Fitting a two-helix minibinder to a universal stress protein

The surface this binder covers on its target, a universal stress protein, runs from the edge of a beta sheet, across a helical stretch with exposed hydrophobic side chains, to a loop. Structures and binding outcomes here are all computed, with no affinity measurements behind them.

The target sequence is: MPPRILVPFDDSEPAHEALEYAFDLFPNGEFVSLTVVDTSTLPFIPNSASEDETQDQLEAVFGDIDHRLDVPETVAAERGVSIETHTRVGTPAQEIIDFAERDPIDHVVMGSRGRSGVKRILLGSVAEVVVRHSPVPVTVVR

The 65-residue starting binder is: SIEKLRVMIEILKVTLKKVMRKARKAMSKGGHNEEEEEEIKQMEKQIKVLEEMIEELEEKLKAEQ

The two are predicted to dock like this:
């Protein structure tokens, strides 16, 4: 049976590189991308915001997220690769680990940093937590 | 798409919980001045908007299934 490869995706350059690397590393793999909408980055609604302002802020958030959710399928299609896509709302590291525990995932391939990572040491906080707690092998792509 | 509708509904539910928590905390404080009372009323209106948006998206989700 082909291996099922989980690729966490947040539309960062490291995530794009990890996705491409996964396709190369597992030429017969079944690919699964997971995009996590981070609850800590959801919009702050001021206490005094009107009904219209509240709705406008949420619709703007939806537009941004809608765009990001399509990217993994677009990248895979450009390479002639099939990919199964999933989205979760929550804490990125926790959602990645939970997904790997509940789905028959054989391997995680992920970037070393995410969207908010700065250039500093080799491993961002999400990758560090996933490496420590993943139920399956993890490849971190630099 | 169905997955995008589910994500939007979940985002609204998380946001609703956050606003409800803020409103509950504000109401539990003793002695509200006029500005604090107005903010509580506005947060209650925000809760209503969020609930209405969730209902609308849940209806769209049913129609797509």
């Amino acid at each position: 049976m082909p291996p099922r490869i989980l690729v966490p995706f947040d539309d960062s350059e490291p995530a794009h590189e990890a996705l491409e690397y996964a396709f190369d590393l597992f030429p017969n793999g079944e690919f699964v991308s997971l995009t996590v909408v981070d609850t800590s980055t959801l919009p702050f609604i001021p206490n005094s915001a009107s009904e219209d302002e509240t709705q406008d802020q949420l619709e703007a958030v939806f537009g941004d997220i809608d765009h990001r959710l399509d990217v993994p399928e677009t990248v895979a299609a450009e390479r002639g690769v099939s990919i199964e896509t999933h989205t979760r709302v929550g804490t990125p590291a926790q959602e990645i680990i939970d997904f790997a525990e509940r789905d028959p995932i054989d391997h995680v391939v992920m970037g070393s940093r995410g969207r908010s990572g700065v250039k500093r040491i080799l491993l961002g906080s999400v990758a560090e937590v996933v490496v420590r707690h993943s139920p399956v092998p993890v490849t971190v792509v630099r | 798409s169905i997955e995008k509708l589910r994500v939007m509904i979940e985002i609204l539910k998380v946001t609703l919980k956050k606003v409800m928590r803020k409103a509950r905390k504000a109401m539990s404080k003793g002695g509200h001045n006029e500005e604090e009372e107005e903010e509580i009323k506005q947060m209650e209106k925000q809760i209503k908007v969020l609930e209405e948006m969730i209902e609308e998206l849940e209806e769209k989700l049913k129609a797509e299934q």

The binder's first helix lies along the target's Thr87, Val89, Val37 and Phe62. Its second follows the target's loop around Asn47 and continues to Leu58. Every mutation is in the binder, and each variant is compared with the baseline, the best design so far.

Do Met43 to Asn and Leu50 to Met damage the interface? Met43 rests against the target's Asn47, while Leu50 only grazes its Leu58. Yes, binding likely suffers. Met50 settles onto Leu58, but Asn43 hardly reaches Asn47, and the binder's Lys22 and Gln46 each lose a hydrogen bond to the loop backbone. The looser loop may outweigh the added packing.

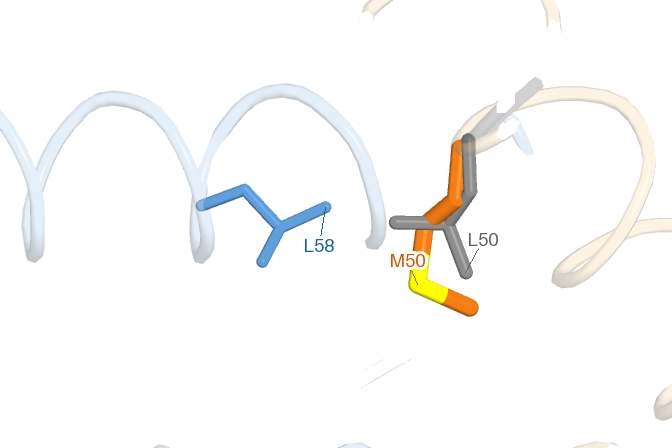
Leu50 to Met beside target Leu58, with the old side chain gray, the new one orange and target residues blue. In every panel, a dashed line is a polar contact in that particular model; the text follows the consensus of the predictions, so the two can differ.

Would you expect Met8 to Ala and Met43 to Phe to loosen the binder's hold? The methionines lie against the target's Phe62 and Asn47, respectively. Yes, the predicted hold is far looser. Ala8 still meets Phe62, though with less surface to offer. Phe43 only brushes Asn47, and the binder's Lys22 loses its hydrogen bonds to the loop, so a rigid ring may fit poorly here.

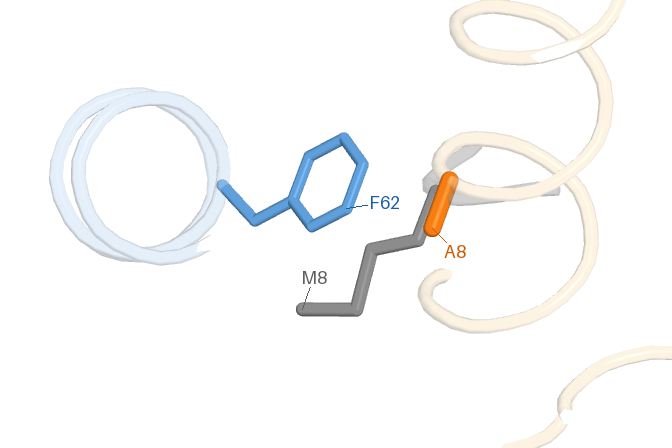
Met8 to Ala beside target Phe62.

If the baseline acquires Lys4 to Arg and Leu50 to Tyr, which way does binding move? Lys4 forms salt bridges with the target's Asp66 and Asp70, and Leu50 sits just within reach of its Leu58. Downward, most likely. Arg4 keeps both bridges and Tyr50 packs against Leu58, yet the binder's Ile11, Lys18 and Lys22 all lose contacts. The larger side chains may nudge the first helix out of place.

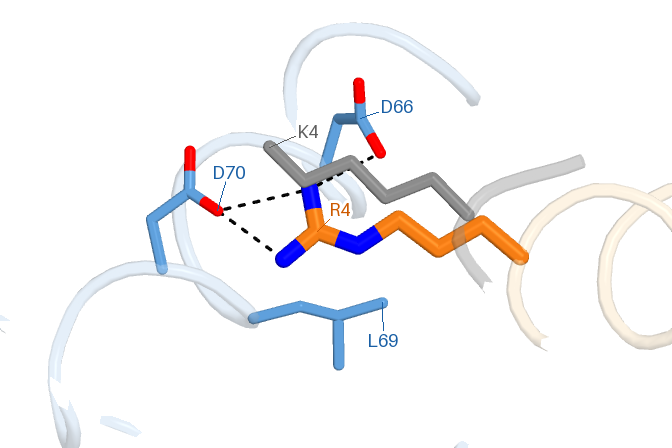
Lys4 to Arg with target Asp66, Leu69 and Asp70.

How would Lys22 to Glu and Gln46 to Glu change the interaction? Lys22 hydrogen bonds to the target's Ile45 backbone and Asn47, and Gln46 to the backbone of its Pro46, Asn47 and Ala49. They are predicted to weaken it greatly, leaving no reliable binding arrangement. Glutamate cannot donate hydrogen bonds as lysine and glutamine do, and extra negative charge probably suits this acidic target badly.

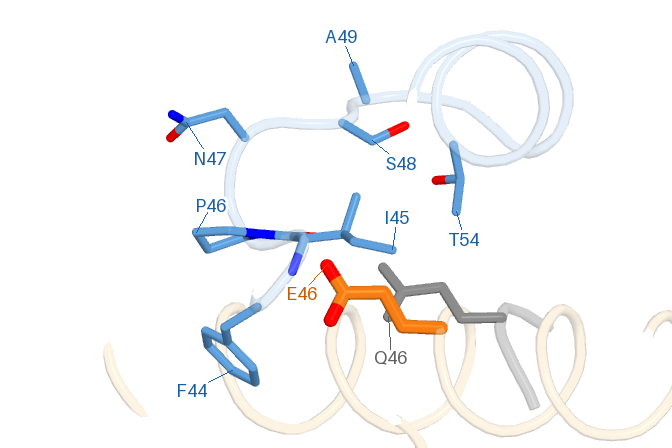
Gln46 to Glu beside the target loop from Phe44 to Ala49.

What do Lys4 to Pro and Met43 to Pro do to binding? Lys4 pairs with the target's Asp66 and Asp70, and Met43 leans on its Asn47. They sharply weaken predicted binding. Both prolines make only glancing contact, the salt bridges disappear, and the binder's Arg6 comes close to the like-charged target Arg88. Proline lacks the backbone NH that helices rely on, so distortion is plausible, especially at mid-helix position 43.

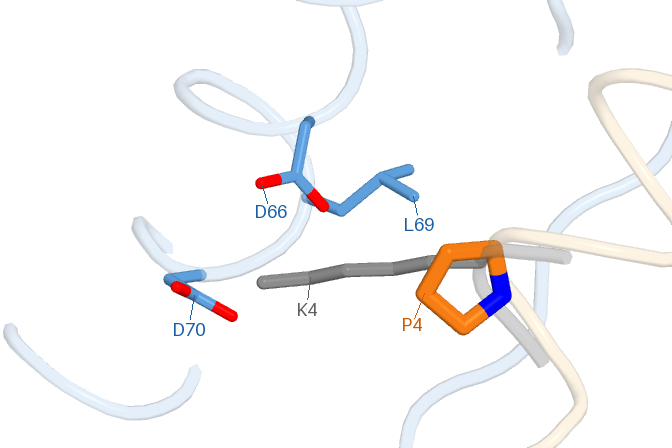
Lys4 to Pro with target Asp66, Leu69 and Asp70.

Do Gln46 to Tyr and Val49 to Asn harm the interface? Gln46 bonds to the target's loop backbone, and Val49 sits against its Glu51. Yes, binding likely suffers badly. Tyr46 packs against the target's Ile45 and Thr54, and Asn49 hydrogen bonds to Glu51, but glutamine's backbone bonds are gone. The new contacts seem a poor substitute for an amide that fits the loop.

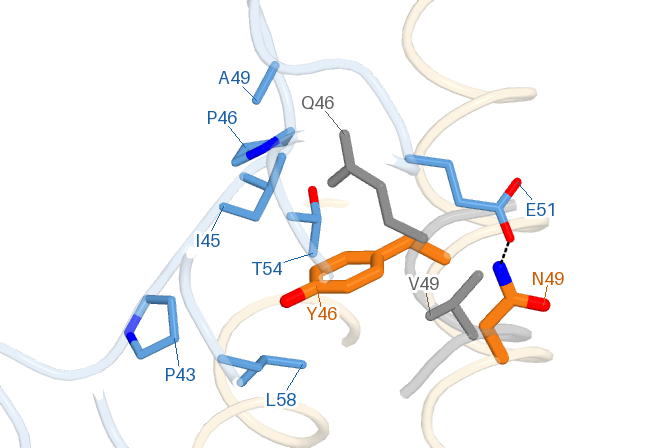
Gln46 to Tyr and Val49 to Asn among target Ile45, Pro46, Ala49, Glu51 and Thr54.

Would Met8 to Ala and Gln46 to Met loosen the hold? Met8 covers the target's Phe62, while Gln46 ties into its loop. Yes, the modelled hold is much looser, and no dependable placement emerges. Methionine has roughly glutamine's reach without its hydrogen bonding, and alanine offers less hydrophobic surface, so the pair may weaken two separate footholds.

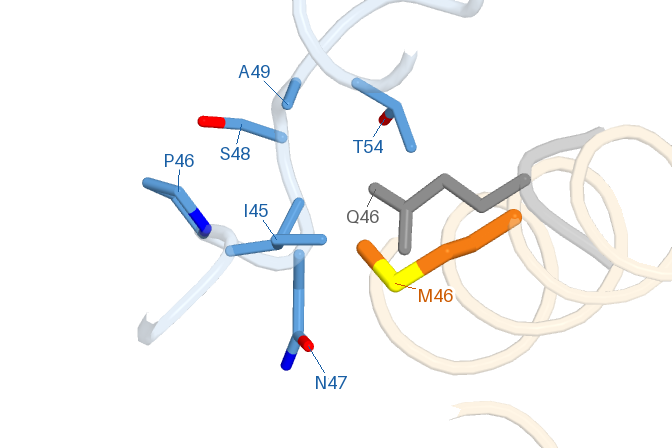
Gln46 to Met near target Ile45, Pro46, Asn47 and Ala49.

Suppose the baseline takes on Glu3 to Tyr and Glu39 to Arg: where does binding go? Glu3 hydrogen bonds to the side chain and backbone of the target's Thr87, and Glu39 lies against its Asn47. Steeply downward, most likely. Neither replacement makes more than faint contact, and the binder's Lys22 and Gln46 each lose a bond to the loop. Fraying at both ends of the interface could explain the drop.

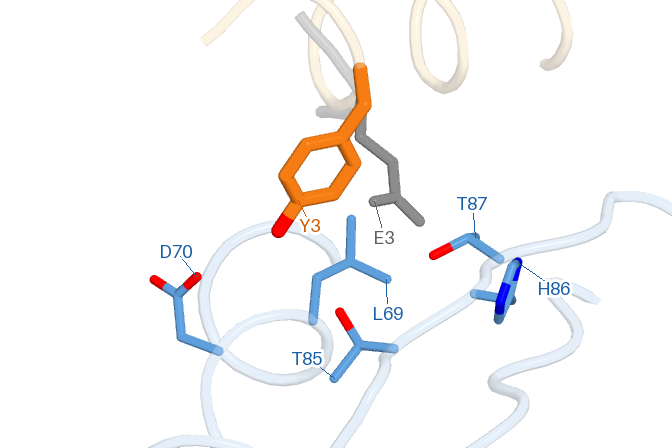
Glu3 to Tyr near target Leu69, Asp70, His86 and Thr87.

How would Gln42 to Ser and Lys45 to Gly affect the interaction? Gln42 packs against the target's Ser48 and Ala49, bonding to the latter's backbone, and Lys45 lies on its Glu51. They are predicted to strengthen it, and both enter the baseline. Ser42 keeps only Ser48, and Gly45 scarcely meets Glu51. Farther away, the binder's Glu3 gains a hydrogen bond to target His86 and a salt bridge to Arg88, while its Val7 reaches target Val89. The local contacts don't explain the gain, but smaller side chains may let the whole binder seat better.

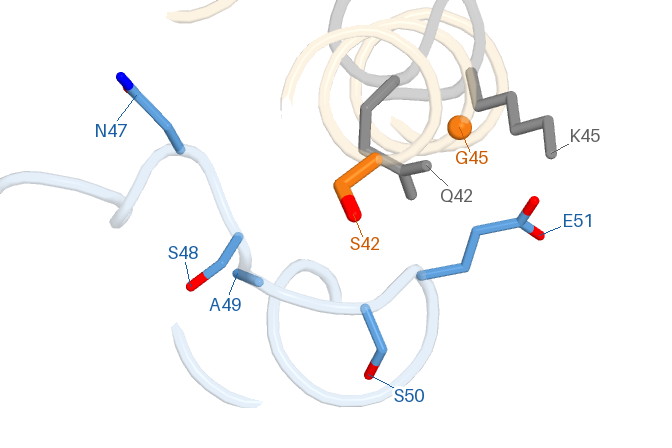
Gln42 to Ser and Lys45 to Gly along target residues Asn47 to Glu51.

What do Glu39 to Asp and Gln46 to Asn do to this baseline? Glu39 touches the target's Asn47, and Gln46 bonds to its loop while now resting on its Thr54. They weaken predicted binding. Asp39 keeps its contact. Asn46 holds the Ala49 backbone and adds a bond to Thr54, but loses Pro46 and Asn47. An amide one carbon shorter probably cannot span the loop.

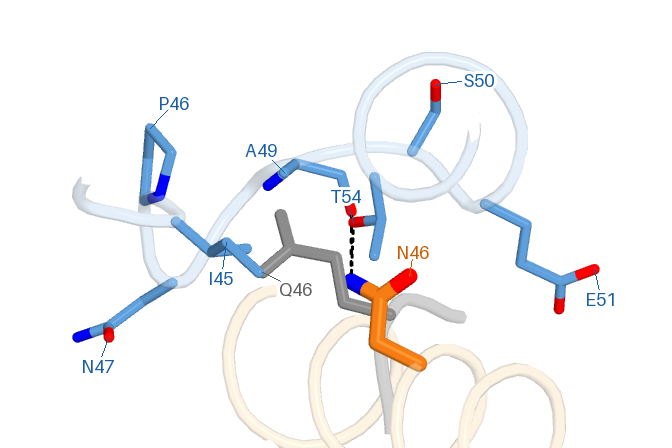
Gln46 to Asn with target Pro46, Asn47, Ala49 and Thr54.

Do Val7 to Met and Gln46 to Met damage the interface? Val7 sits on the target's Thr87, Arg88 and Val89, and Gln46 holds its loop backbone. Yes, binding likely suffers. Met7 trades Arg88 for target Ile65, and Met46 packs against Asn47 and Thr54 without hydrogen bonds. Again, hydrophobic contact appears unable to replace the amide, though Met7 may share the blame.

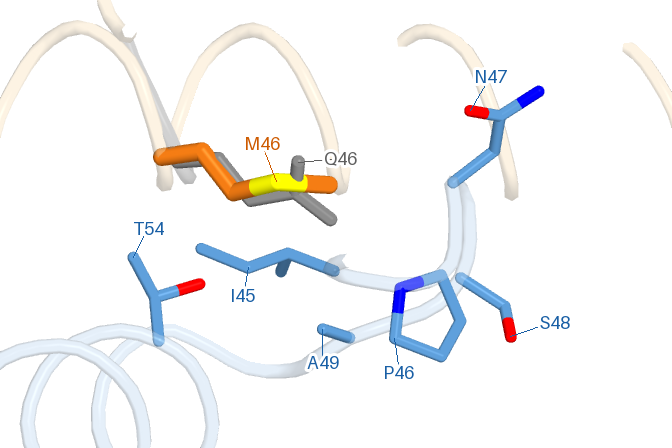
Gln46 to Met with target Pro46, Asn47, Ala49 and Thr54.

Would you expect Lys18 to Arg and Met43 to Leu to loosen the hold? Lys18 hydrogen bonds to the target's Thr39 backbone, and Met43 packs against its Asn47. No, the predicted hold tightens, and both are carried forward. Each replacement keeps its predecessor's contact. Meanwhile the binder's Glu39 gains a hydrogen bond to Asn47, its Val7 reaches target Val37, and its Met53 regains target Gln55. These conservative swaps may refine the fit, but neither can be credited alone.

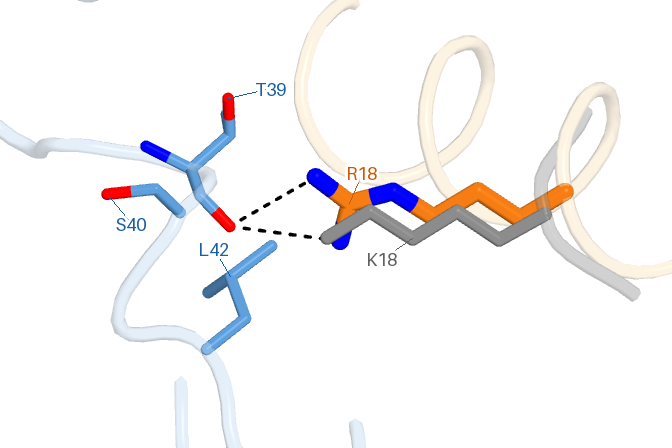
Lys18 to Arg beside target Thr39, Ser40 and Leu42.

If this baseline acquires Val7 to Gly and Val49 to Leu, which way does binding move? Val7 nestles among the target's Val37, Thr87, Arg88 and Val89, and Val49 meets its Glu51 and Gln55. Downward, most likely. Leu49 adds target Thr54, but Gly7 retains only a trace of contact with the sheet. Glycine removes packing surface and destabilizes helices, making it the likelier cause.

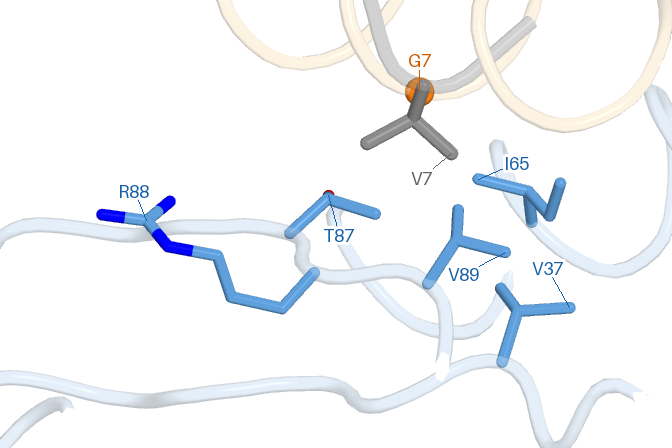
Val7 to Gly facing target Val37, Thr87, Arg88 and Val89.

How would Glu3 to Tyr and Ile11 to Val change the interaction? Glu3 bonds to the target's His86, Thr87 and Arg88, while Ile11 packs among its Val37, Leu42 and Phe62. They would be expected to weaken it. Tyr3 loses those polar bonds, Val11 only skims the hydrophobic patch, and the binder's Val7 loses most of its partners. The first helix seems to lose both a polar anchor and a snug fit.

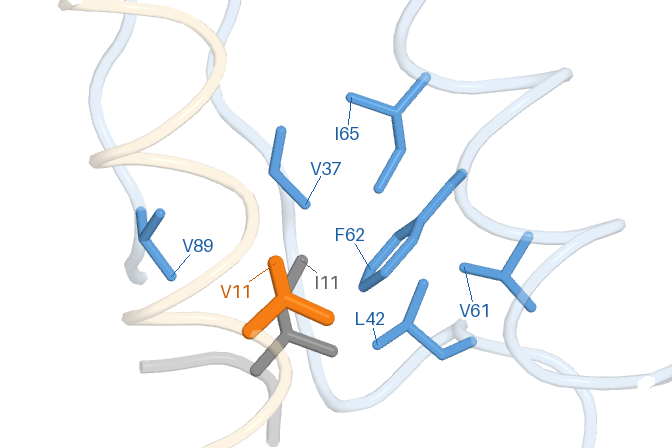
Ile11 to Val among target Val37, Leu42, Phe62 and Ile65.

What do Lys4 to Leu and Lys48 to Arg do to binding? Lys4 forms a salt bridge with the target's Asp66 and rests on its Leu69, while Lys48 hardly reaches its Glu51. Nothing notable: predicted binding holds steady, and the baseline stays. Leu4 makes only light contacts, and Arg48 forms a salt bridge with Glu51. One bridge may offset the other, or neither may matter much.

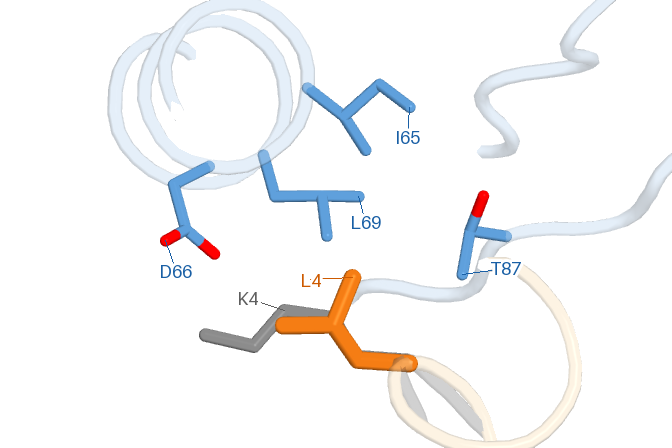
Lys4 to Leu near target Ile65, Asp66, Leu69 and Thr87.

Do Val7 to His and Gln46 to Tyr hurt the interface? Val7 fits against the target's sheet, and Gln46 bonds to its loop. Yes, binding likely suffers severely, with no trustworthy arrangement of the complex. Histidine may be too bulky and polar for valine's place, and tyrosine probably again fails to reproduce the amide's bonds.

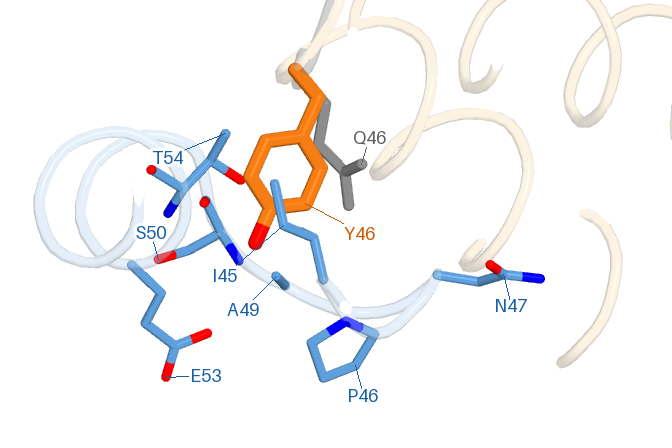
Gln46 to Tyr near target Pro46, Asn47, Ala49 and Thr54, with the variant laid onto the earlier design's pose.

Would Thr15 to Val and Glu39 to Asp loosen the hold? Thr15 brushes the target's Leu42, Ile45 and Leu58, and Glu39 hydrogen bonds to its Asn47. No, the predicted hold is about the same, and neither is kept. Val15 packs against Leu58, while Asp39 touches Asn47 without the bond and the binder's Glu3 loses its bonds to target His86 and Arg88. Added hydrophobic contact may balance these losses.

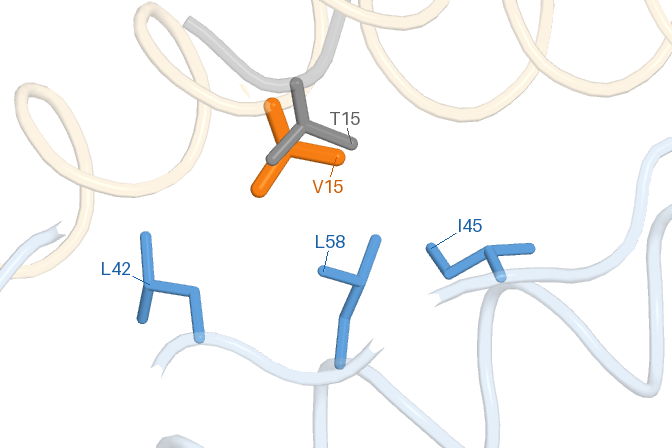
Thr15 to Val beside target Leu42, Ile45 and Leu58.

With Glu39 to Asp and Val49 to Leu, where does binding go? Glu39 bonds to the target's Asn47, and Val49 lies against its Glu51 and Gln55. Probably nowhere, so the baseline stands. Asp39 again loses the hydrogen bond, and Leu49 again adds target Thr54. Both seem tolerated, which points to Asn46 and Gly7 as the costly partners in their earlier weakened variants.

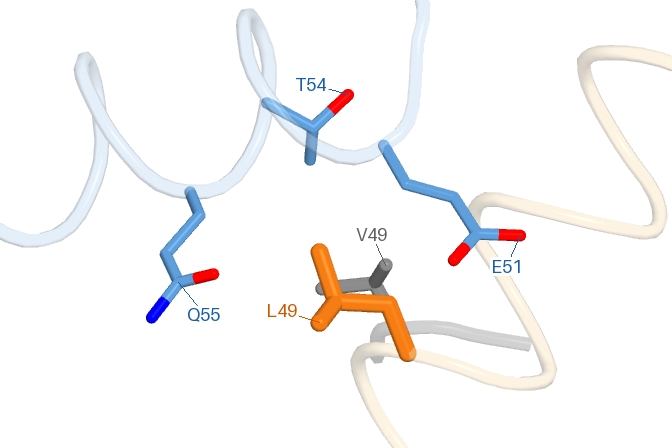
Val49 to Leu with target Glu51, Thr54 and Gln55.

How would Ile11 to Trp and Lys22 to His change the interaction? Ile11 sits among the target's Val37, Leu42 and Phe62, and Lys22 bonds to its Ile45 backbone and Asn47. They are predicted to weaken it greatly. Trp11 touches a wider patch and bonds to the target's Asp38 backbone, but the binder shifts, its Glu3 loses bonds to the sheet, and His22 finds no steady partner. The large ring may lever the helix aside, while histidine lacks lysine's reach.

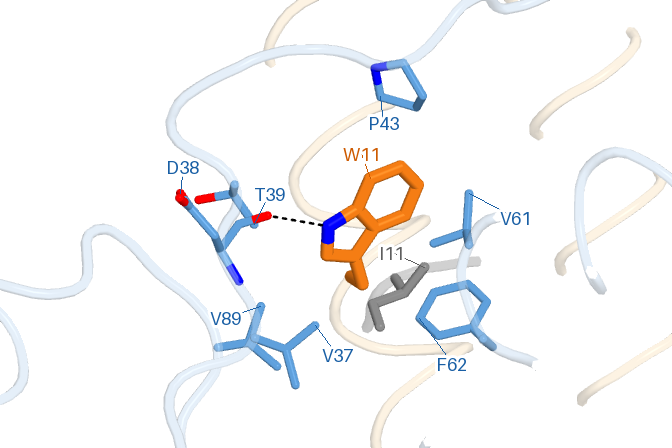
Ile11 to Trp among target Val37, Asp38, Thr39, Pro43, Phe62 and Val89.

The best design carries Lys18 to Arg, Gln42 to Ser, Met43 to Leu and Lys45 to Gly. It is predicted to bind better than the start, with a confidently modelled interface.

Its sequence is: SIEKLRVMIEILKVTLKRVMRKARKAMSKGGHNEEEEEEIKSLEGQIKVLEEMIEELEEKLKAEQ

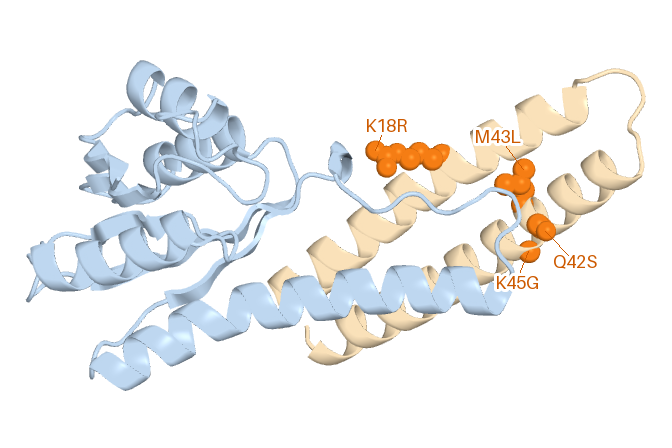
The final complex, with the target pale blue, the binder pale orange and side chains that differ from the start as orange spheres.

Because mutations came in pairs, lessons about single positions are inferences. On the first helix, the predictions favor moderately sized hydrophobic residues: Val7 against the target's sheet, Ile11 among its Val37, Leu42 and Phe62, and Met8 on Phe62. The binder's Glu3 anchors one end at target His86, Thr87 and Arg88, and its Arg18 donates a hydrogen bond to the target's Thr39 backbone.

At the target's loop, the predictions favor long hydrogen bond donors, the binder's Lys22 and especially Gln46, whose every replacement comes with weaker modelled binding. Nearby, they favor leucine at binder position 43 and the small pair at 42 and 45, with some latitude at 4, 15, 39, 48 and 49. They argue against prolines in the helices, glutamates in place of the loop's donors, shrinking the hydrophobic side chains at 7, 8 and 11, and adding bulky rings that gain local contact while disturbing the wider fit.